Mutations in an antibody Fv designed against a Terrabacteria PH domain-containing protein

Target, a PH domain-containing protein from the Terrabacteria group (possibly one domain of it): MKNVTKDERENWIINIENTASTISSQLGSAVVDGVFQRYGAHSVENLNPSDLPDVFSELYAIEADLR

Starting Fv: VH: EVKLEESGGGLVQPGGSMKLSCAASGFDFSLYYMDWVRQSPEKGLEWVAEITYRLKGYATNYAESVKGRFTISRDDSRSVVYLQMNNLKPEDTGIYYCTGLLSMYWGQGTTLTVSS VL: DIVLTQSPASLAVSLGQRATISCRASESLTYGRFEYLNWFQQKAGQPPKFLIYAAPIRASGVPARFSGSGSGTDFSLIIHPVEEDDTAVYFCQQTVKPPYTFGGGTKLEIK

Structure prediction before any mutation:
């Protein structure tokens, strides 16, 4: 079930941007860019709304492992 | 699609050794910690070991029950994680799962039986 | 080590009703912005299936009838409405620090 409302989309984007910022500062932006590219995107704004939960889960795991 | 495929389980006598392998695909393997988790009827789900990645120096952590007997390692060029198990005991019997992405992905498991 | 205590150990719920499973941690699972608490479903003969992470966040492809809640040390998994396919054992796990411990499991049966 990957249908995402406009409000849900905005929340996913915010969470993705926050997590991506943390990862980029510690591992470099290429890591985040690589995740987006596997979903066919160059930036968070290019992601299909239905992919946002999967993208966030990957970035969450990367950030969690940075602790 | 993320896939984790364990192999190497089997029957082994107490005091013996066994090496498990886990082939990973569908994600940037080198960016994630990898773990082993085992399951038995007596103890349920039990985390066994983790290995970090290159930037963290491939540091390892182990459950106390296996420390000194088990060694987790990884080969990033082949996207494989290993679990070398020495001086095996009957209480090590169980299904061993390879896990990644903070336990989001699990393999099907490989069974280890330690028995005379 | 962080101890996770699940309750009840088992429950039977009528089709279409609500199942609530509790997981209580011996220490806070909060780190920064997240609650590091996962939920898994395990059916007989299968590996655990990832359901929920960070306390309330559903994994991709998990139906909306599964929801998680809680913070700090007290967490719940709610299944509503319960369906036949939900017969399984459910586990919580903390991932805040090693050893990454699991709860003892809760067996859900559909009447």
């Amino acid at each position: 079930m990957k249908n995402v409302t406009k409000d849900e989309r905005e929340n996913w984007i915010i969470n993705i941007e926050n997590t991506a910022s943390t990862i980029s500062s510690q591992l470099g932006s290429a890591v985040v860019d690589g995740v987006f590219q596997r979903y066919g995107a160059h930036s968070v704004e290019n992601l299909n709304p239905s992919d946002l939960p999967d993208v966030f889960s990957e970035l969450y795991a990367i950030e969690a492992d940075l602790r | 699609e993320v896939k984790l495929e364990e192999s190497g389980g089997g029957l082994v006598q107490p005091g013996g050794s066994m090496k498990l392998s886990c082939a990973a695909s569908g994600f940037d393997f080198s960016l994630y910690y990898m773990d082993w988790v085992r399951q038995s009827p007596e103890k349920g789900l039990e985390w066994v070991a983790e290995i970090t990645y290159r930037l963290k120096g491939y540091a390892t952590n182990y459950a106390e029950s296996v420390k000194g007997r088990f060694t987790i390692s990884r080969d990033d060029s082949r996207s494989v994680v290993y679990l070398q198990m020495n001086n095996l005991k009957p209480e090590d019997t169980g299904i061993y799962y390879c896990t990644g992405l903070l336990s989001m992905y699990w393999g099907q498991g490989t069974t280890l039986t330690v028995s005379s | 080590d962080i101890v996770l205590t699940q309750s009840p150990a088992s429950l039977a719920v009528s089709l279409g009703q609500r199942a609530t499973i509790s997981c209580r941690a011996s220490e806070s699972l909060t780190y920064g912005r997240f609650e590091y608490l996962n939920w898994f479903q395990q059916k007989a003969g299968q590996p655990p299936k990832f359901l929920i992470y960070a306390a309330p966040i559903r994994a991709s492809g998990v139906p909306a009838r599964f929801s998680g809640s809680g913070s700090g040390t007290d967490f719940s998994l709610i299944i509503h409405p319960v369906e036949e396919d939900d017969t399984a054992v459910y586990f919580c796990q903390q991932t805040v620090k090693p050893p990454y411990t699991f709860g003892g499991g809760t067996k859900l049966e559909i009447k």

The site centred on the target's helical stretch from P53 to L66 and its terminal R67. The heavy chain (HC) lay mainly against A61 to L66, and the light chain (LC) against F56, Y60 and R67. Binder residues carry HC or LC, and all others are the target's. Numbering is sequential along each chain and follows no antibody scheme.

All structures and effects described here came from computational prediction, and none was measured. Each trial was compared with the baseline, the best design up to that point.

Trial 1. LC T95G and V96G were predicted to diminish binding sharply. Both CDR-L3 residues had hydrogen-bonded to target R67 through their backbone, and the mutant could not be placed reliably on the target. Glycine retains those backbone atoms, so added loop flexibility may have been the cost. The baseline stood.

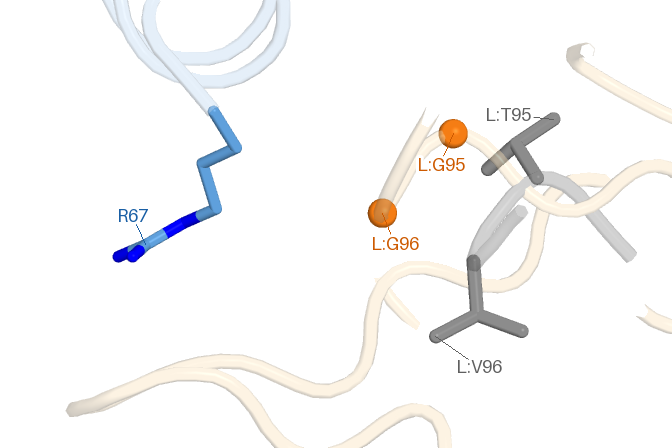
LC T95G and V96G near target R67, with old side chains in gray, new ones in orange and target residues in blue. Throughout, dashed lines are the polar contacts of just the one model drawn; the discussion ignores those that don't recur across predictions.

Trial 2. With LC Y31R and F34Y, both in CDR-L1, computed binding went down. LC Y31 had rested against target R67, and the arginine put a like charge beside it. LC Y34 kept the contacts with F56 and Y60 and added a hydrogen bond to T19. Repulsion plausibly outweighed that bond, and neither mutation was kept.

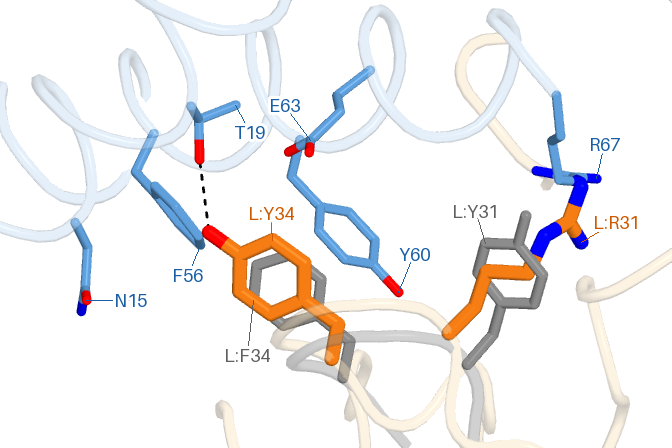
LC Y31R and F34Y with target T19, F56, Y60 and R67.

Trial 3. LC R33G (CDR-L1) and I57Y (CDR-L2) lowered predicted binding steeply and were discarded. LC R33 had only grazed target N18 and T19, and LC I57 had grazed W12 and F56. These faint contacts did not explain why no dependable complex emerged.

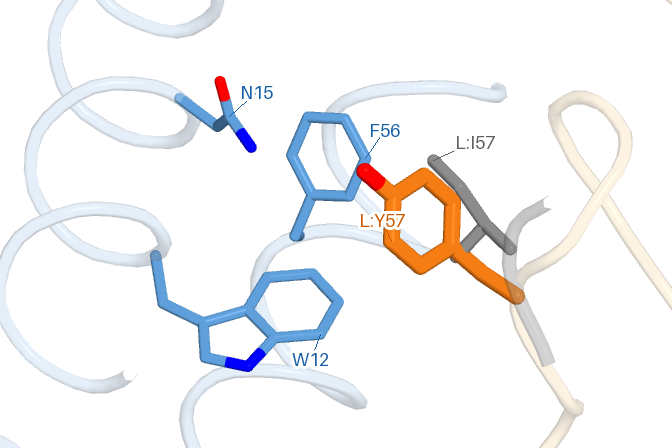
LC I57Y with target W12, N15 and F56.

Trial 4. HC L31Y and LC F34R brought a large fall in computed binding and were not retained. HC L31, in CDR-H1, had touched target V31, while LC F34 lay against F56 and Y60. The mutant's position was uncertain. Extra bulk at the first site or charge beside the aromatic rings could have been responsible.

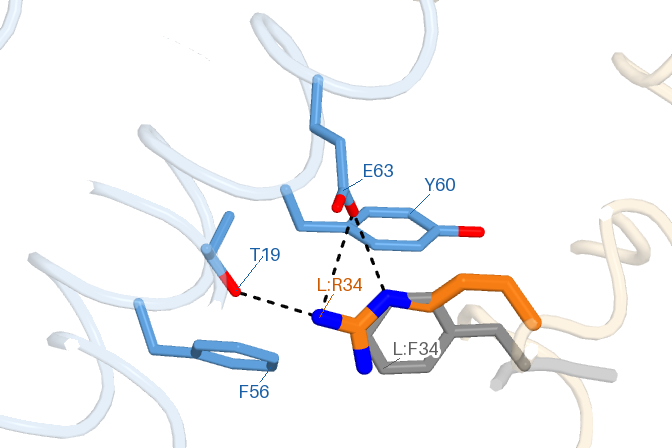
LC F34R with target T19, F56, Y60 and E63.

Trial 5. HC Y33A, in CDR-H1, was predicted to boost binding and became the baseline. The tyrosine had packed against and hydrogen-bonded to target D65, which alanine hardly reached. However, HC Y53 now met L27 and D65. Removing the ring perhaps let this neighbour settle in, even though HC E50 came near the like charge of D65.

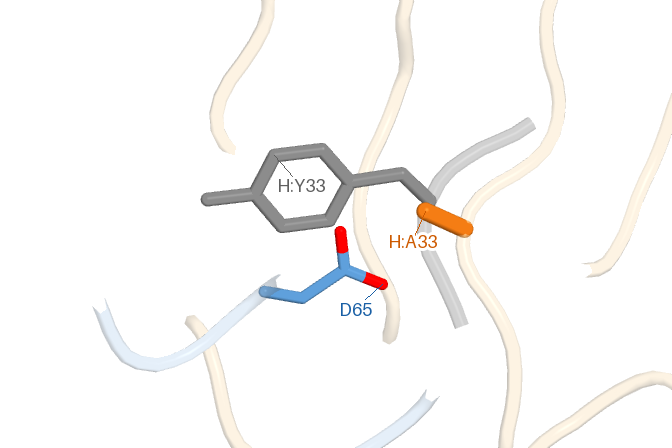
HC Y33A with target D65.

Trial 6. For HC L31N with LC R33L, computed binding dropped far, and the baseline stood. HC L31 had been only lightly engaged, but LC R33 by now touched target N18, hydrogen-bonded to T19 and formed a salt bridge with E63. No reliable complex was obtained. Leucine can make neither polar interaction, which made it the likelier cause.

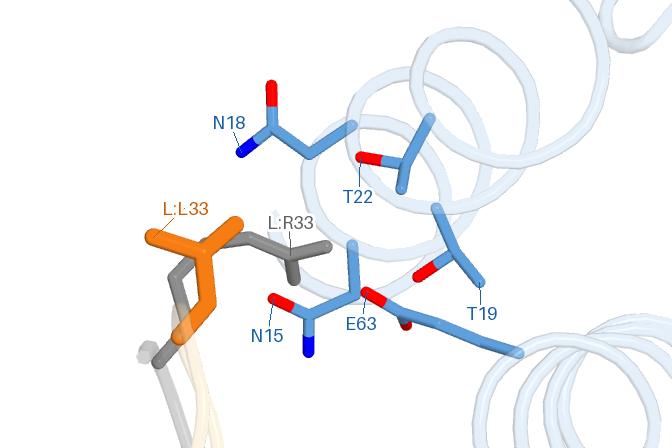
LC R33L with target N18, T19 and E63.

Trial 7. HC Y32H and A33G raised computed binding, and both were carried forward. In CDR-H1, histidine stayed against target E58 and I62 but lost the tyrosine's hydrogen bond to E58 and its contact with A61. Glycine made a backbone hydrogen bond to D65, and HC Y53 gained one to the backbone of I62. The smaller residues may together have allowed a closer approach.

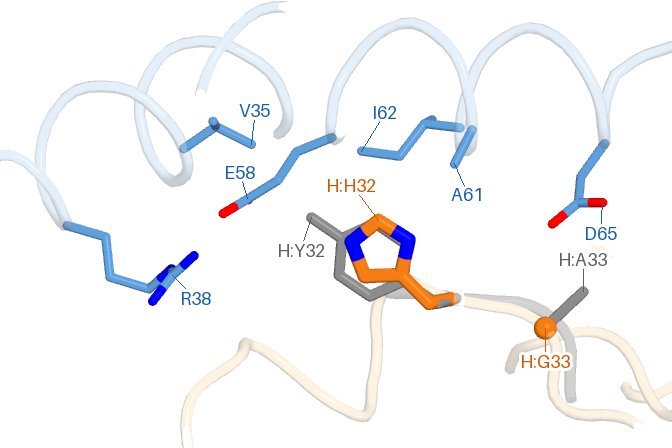
HC Y32H and A33G with target E58, A61, I62 and D65.

Trial 8. LC Y36L, in CDR-L1, was predicted to diminish binding greatly and was dropped. Tyrosine had spanned target Y60, A64 and R67, whereas leucine missed A64. HC H32, L101 and M104 also lost contacts with E58, A61 and Y60, respectively. The tyrosine therefore seemed to help seat both chains on the helix.

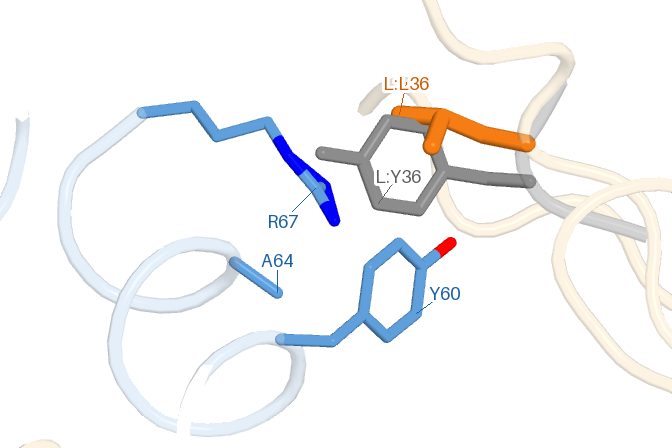
LC Y36L with target Y60, A64 and R67.

Trial 9. Under LC F34Y, Y36F and V96A, computed binding declined, leaving the baseline in place. LC Y34 added hydrogen bonds to target T19 and E63, while the hydrogen bond from LC R33 shifted from T19 to T22. LC F36 and A96 preserved their predecessors' contacts. The contacts offered no clear reason for the decline.

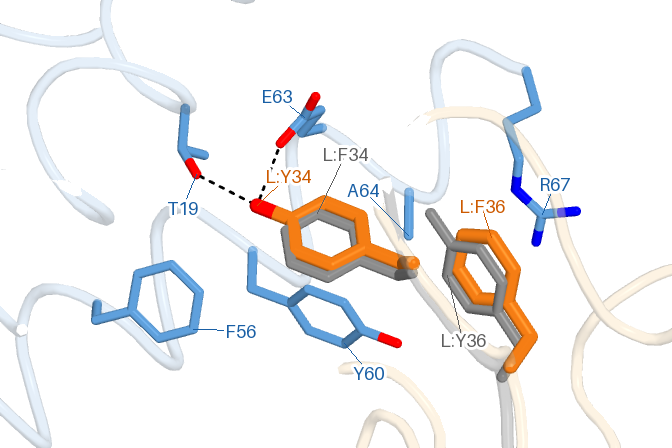
LC F34Y and Y36F with target T19, Y60, E63, A64 and R67.

Trial 10. HC Y53P (CDR-H2) and L102Q (CDR-H3) were predicted to boost binding, giving a new baseline. Proline kept contact with target D65 but gave up L27 and the hydrogen bond to I62. Glutamine still lay against A61 and A64, trading Y60 for a hydrogen bond to D65. An amide suits this acidic edge, although proline's stiffening of its loop may also have contributed.

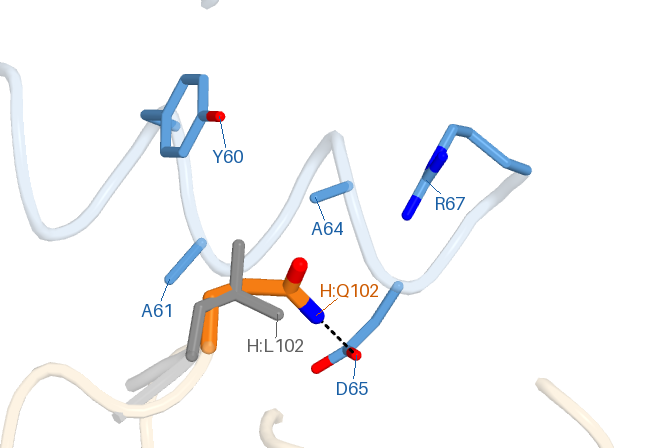
HC L102Q with target Y60, A61, A64 and D65.

Trial 11. HC Q102M with LC Y36W and A54P sent computed binding down sharply, and none was kept. Methionine retained target A61 and A64 but lost the hydrogen bond to D65. Tryptophan reached A64 as well as Y60 and R67, and the CDR-L2 proline stayed against Y60. LC S60 lost its hydrogen bond to D54. Lost polar contacts, bulk or backbone strain could each have mattered.

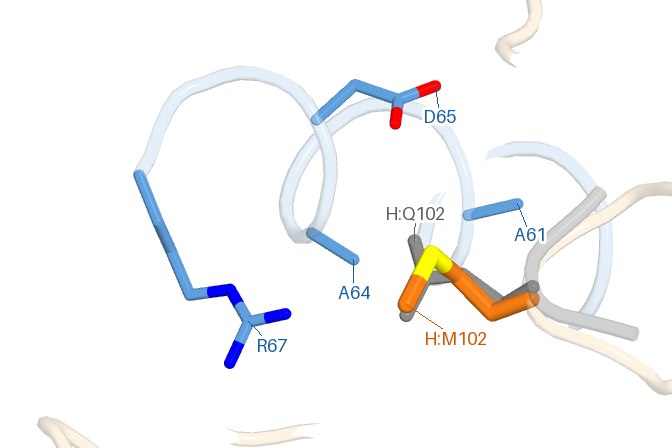
HC Q102M with target A61, A64 and D65.

Trial 12. LC F34Y and V96A left predicted binding essentially unchanged and were not adopted. LC Y34 again hydrogen-bonded to target T19, LC A96 kept the backbone bond to R67, and LC S60 lost a bond to K2. This pointed to LC Y36F as the liability in trial 9, although the baselines differed.

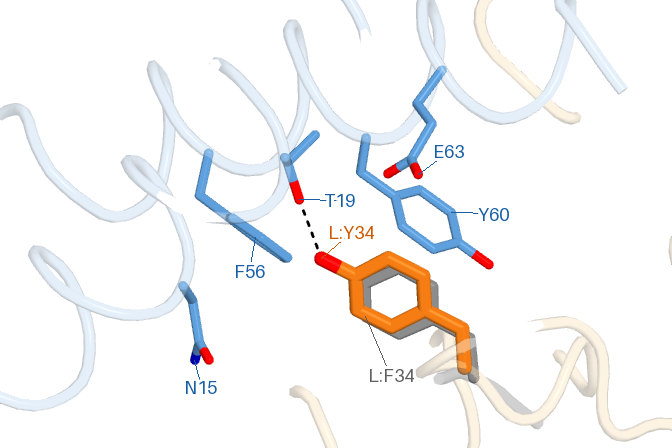
LC F34Y with target T19, F56 and Y60.

Trial 13. LC T95I made no appreciable difference to computed binding, so threonine stayed. Isoleucine preserved the backbone hydrogen bond to target R67, while LC S60 again lost K2. Both side chains are β-branched and may have supported CDR-L3 similarly.

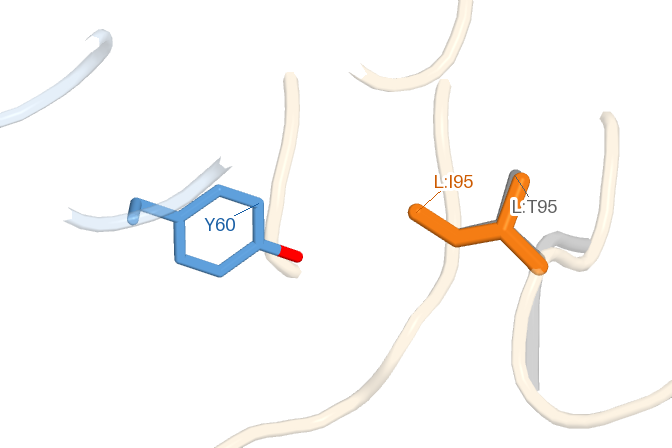
LC T95I with target Y60.

Trial 14. With HC L55V and LC F34Y and A59F, computed binding went up, and all three entered the baseline. In CDR-H2, valine maintained leucine's contact with target L27. LC Y34 added its hydrogen bond to T19. In CDR-L2, phenylalanine reached S57, where alanine had made no stable contact. That added surface may have helped, but no mutation was tested alone.

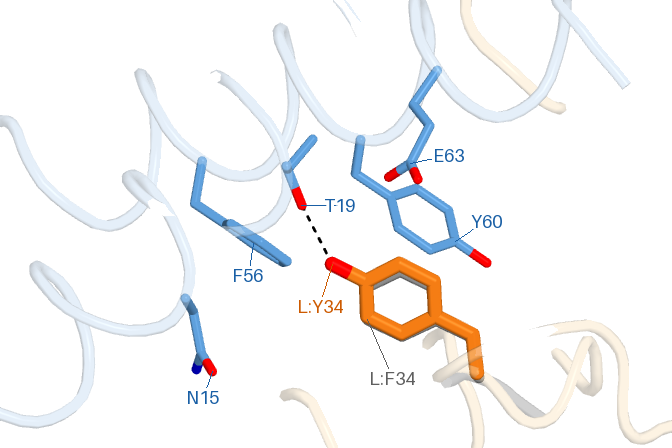
LC F34Y with target N15, T19, F56 and Y60.

Trial 15. LC Y36E and Y53D were predicted to diminish binding severely and were set aside. Glutamate formed a salt bridge with target R67 and a hydrogen bond to Y60, yet the backbone bonds from LC T95 and V96 to R67 disappeared. The framework residue LC Y53 had covered F56, S57 and Y60, while aspartate reached only Y60. Charge seemed a poor substitute for aromatic packing.

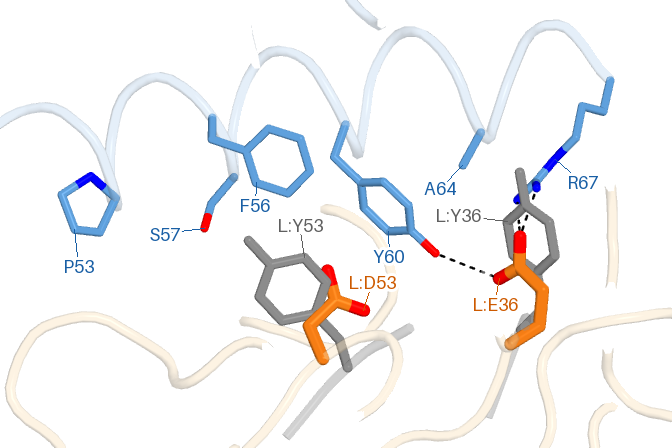
LC Y36E and Y53D with target F56, S57, Y60 and R67.

Trial 16. HC K56M with LC Y34M and Y53N cut computed binding heavily, and the baseline stood. HC M56, in CDR-H2, still touched target L66 but lacked lysine's hydrogen bond to its backbone. LC M34 lost T19 and F56, and LC N53 merely brushed Y60. Removing both rings from the F56 and Y60 patch probably contributed.

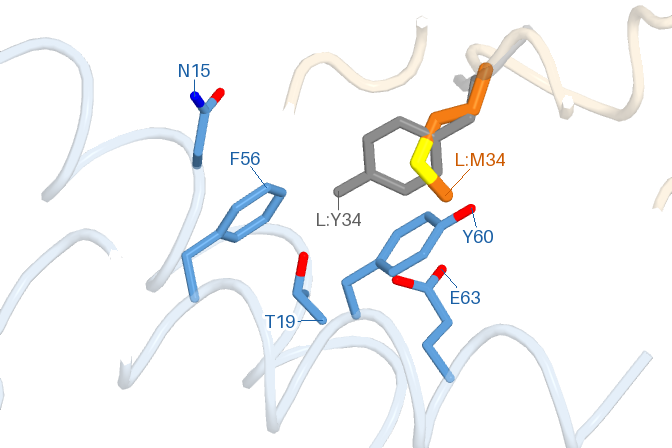
LC Y34M with target T19, F56 and Y60.

Trial 17. After LC R33F, Y36L and S60T, computed binding went down, and none was retained. Phenylalanine lost arginine's interactions with target N18, T22 and E63. Leucine touched R67 but not Y60, and the CDR-L3 backbone bonds to R67 were lost. Threonine, in CDR-L2, kept the hydrogen bond to D54 and added packing there, making the first two mutations the likelier causes.

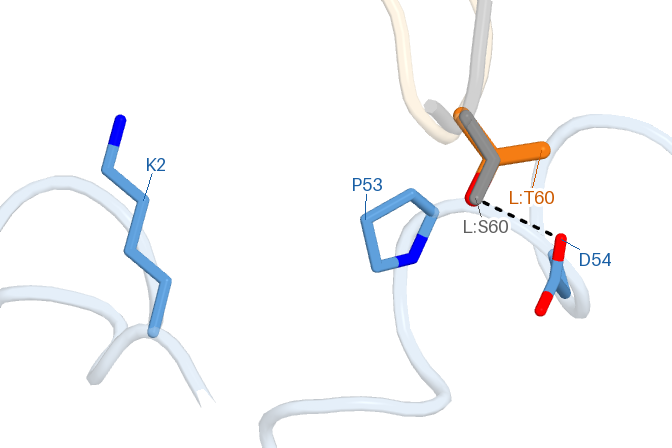
LC S60T with target K2, P53 and D54.

The best design overall came from trial 14 and carried HC Y32H, Y33G, Y53P, L55V and L102Q with LC F34Y and A59F. Its interface was modelled with confidence, and its predicted binding was far stronger than that of the starting Fv.

Final Fv: VH: EVKLEESGGGLVQPGGSMKLSCAASGFDFSLHGMDWVRQSPEKGLEWVAEITPRVKGYATNYAESVKGRFTISRDDSRSVVYLQMNNLKPEDTGIYYCTGLQSMYWGQGTTLTVSS VL: DIVLTQSPASLAVSLGQRATISCRASESLTYGRYEYLNWFQQKAGQPPKFLIYAAPIRFSGVPARFSGSGSGTDFSLIIHPVEEDDTAVYFCQQTVKPPYTFGGGTKLEIK

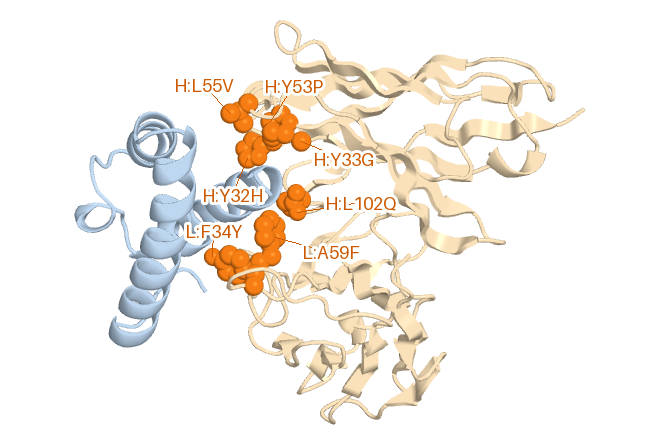
The final complex, with the target in pale blue, the binder in pale orange and side chains that differ from the start as orange spheres.

The predictions favored aromatic side chains around target F56 and Y60: tyrosine at LC 36 and 53, and tyrosine or phenylalanine at LC 34. Target R67 was best met by LC Y31, LC Y36 and the backbone of LC 95 and 96, and the polar patch of N18, T22 and E63 by LC R33. Around D65 and L66, the favored designs had a small residue at HC 33, glutamine at HC 102 and lysine at HC 56, while aliphatic residues at HC 31 and 55 covered V31 and L27.

The changes to avoid, mostly inferred from combined mutations, were positive charge beside target R67, paired glycines in CDR-L3, loss of LC R33, and non-aromatic replacements at LC 34, 36 or 53. The predictions favored keeping that aromatic packing even over a new salt bridge.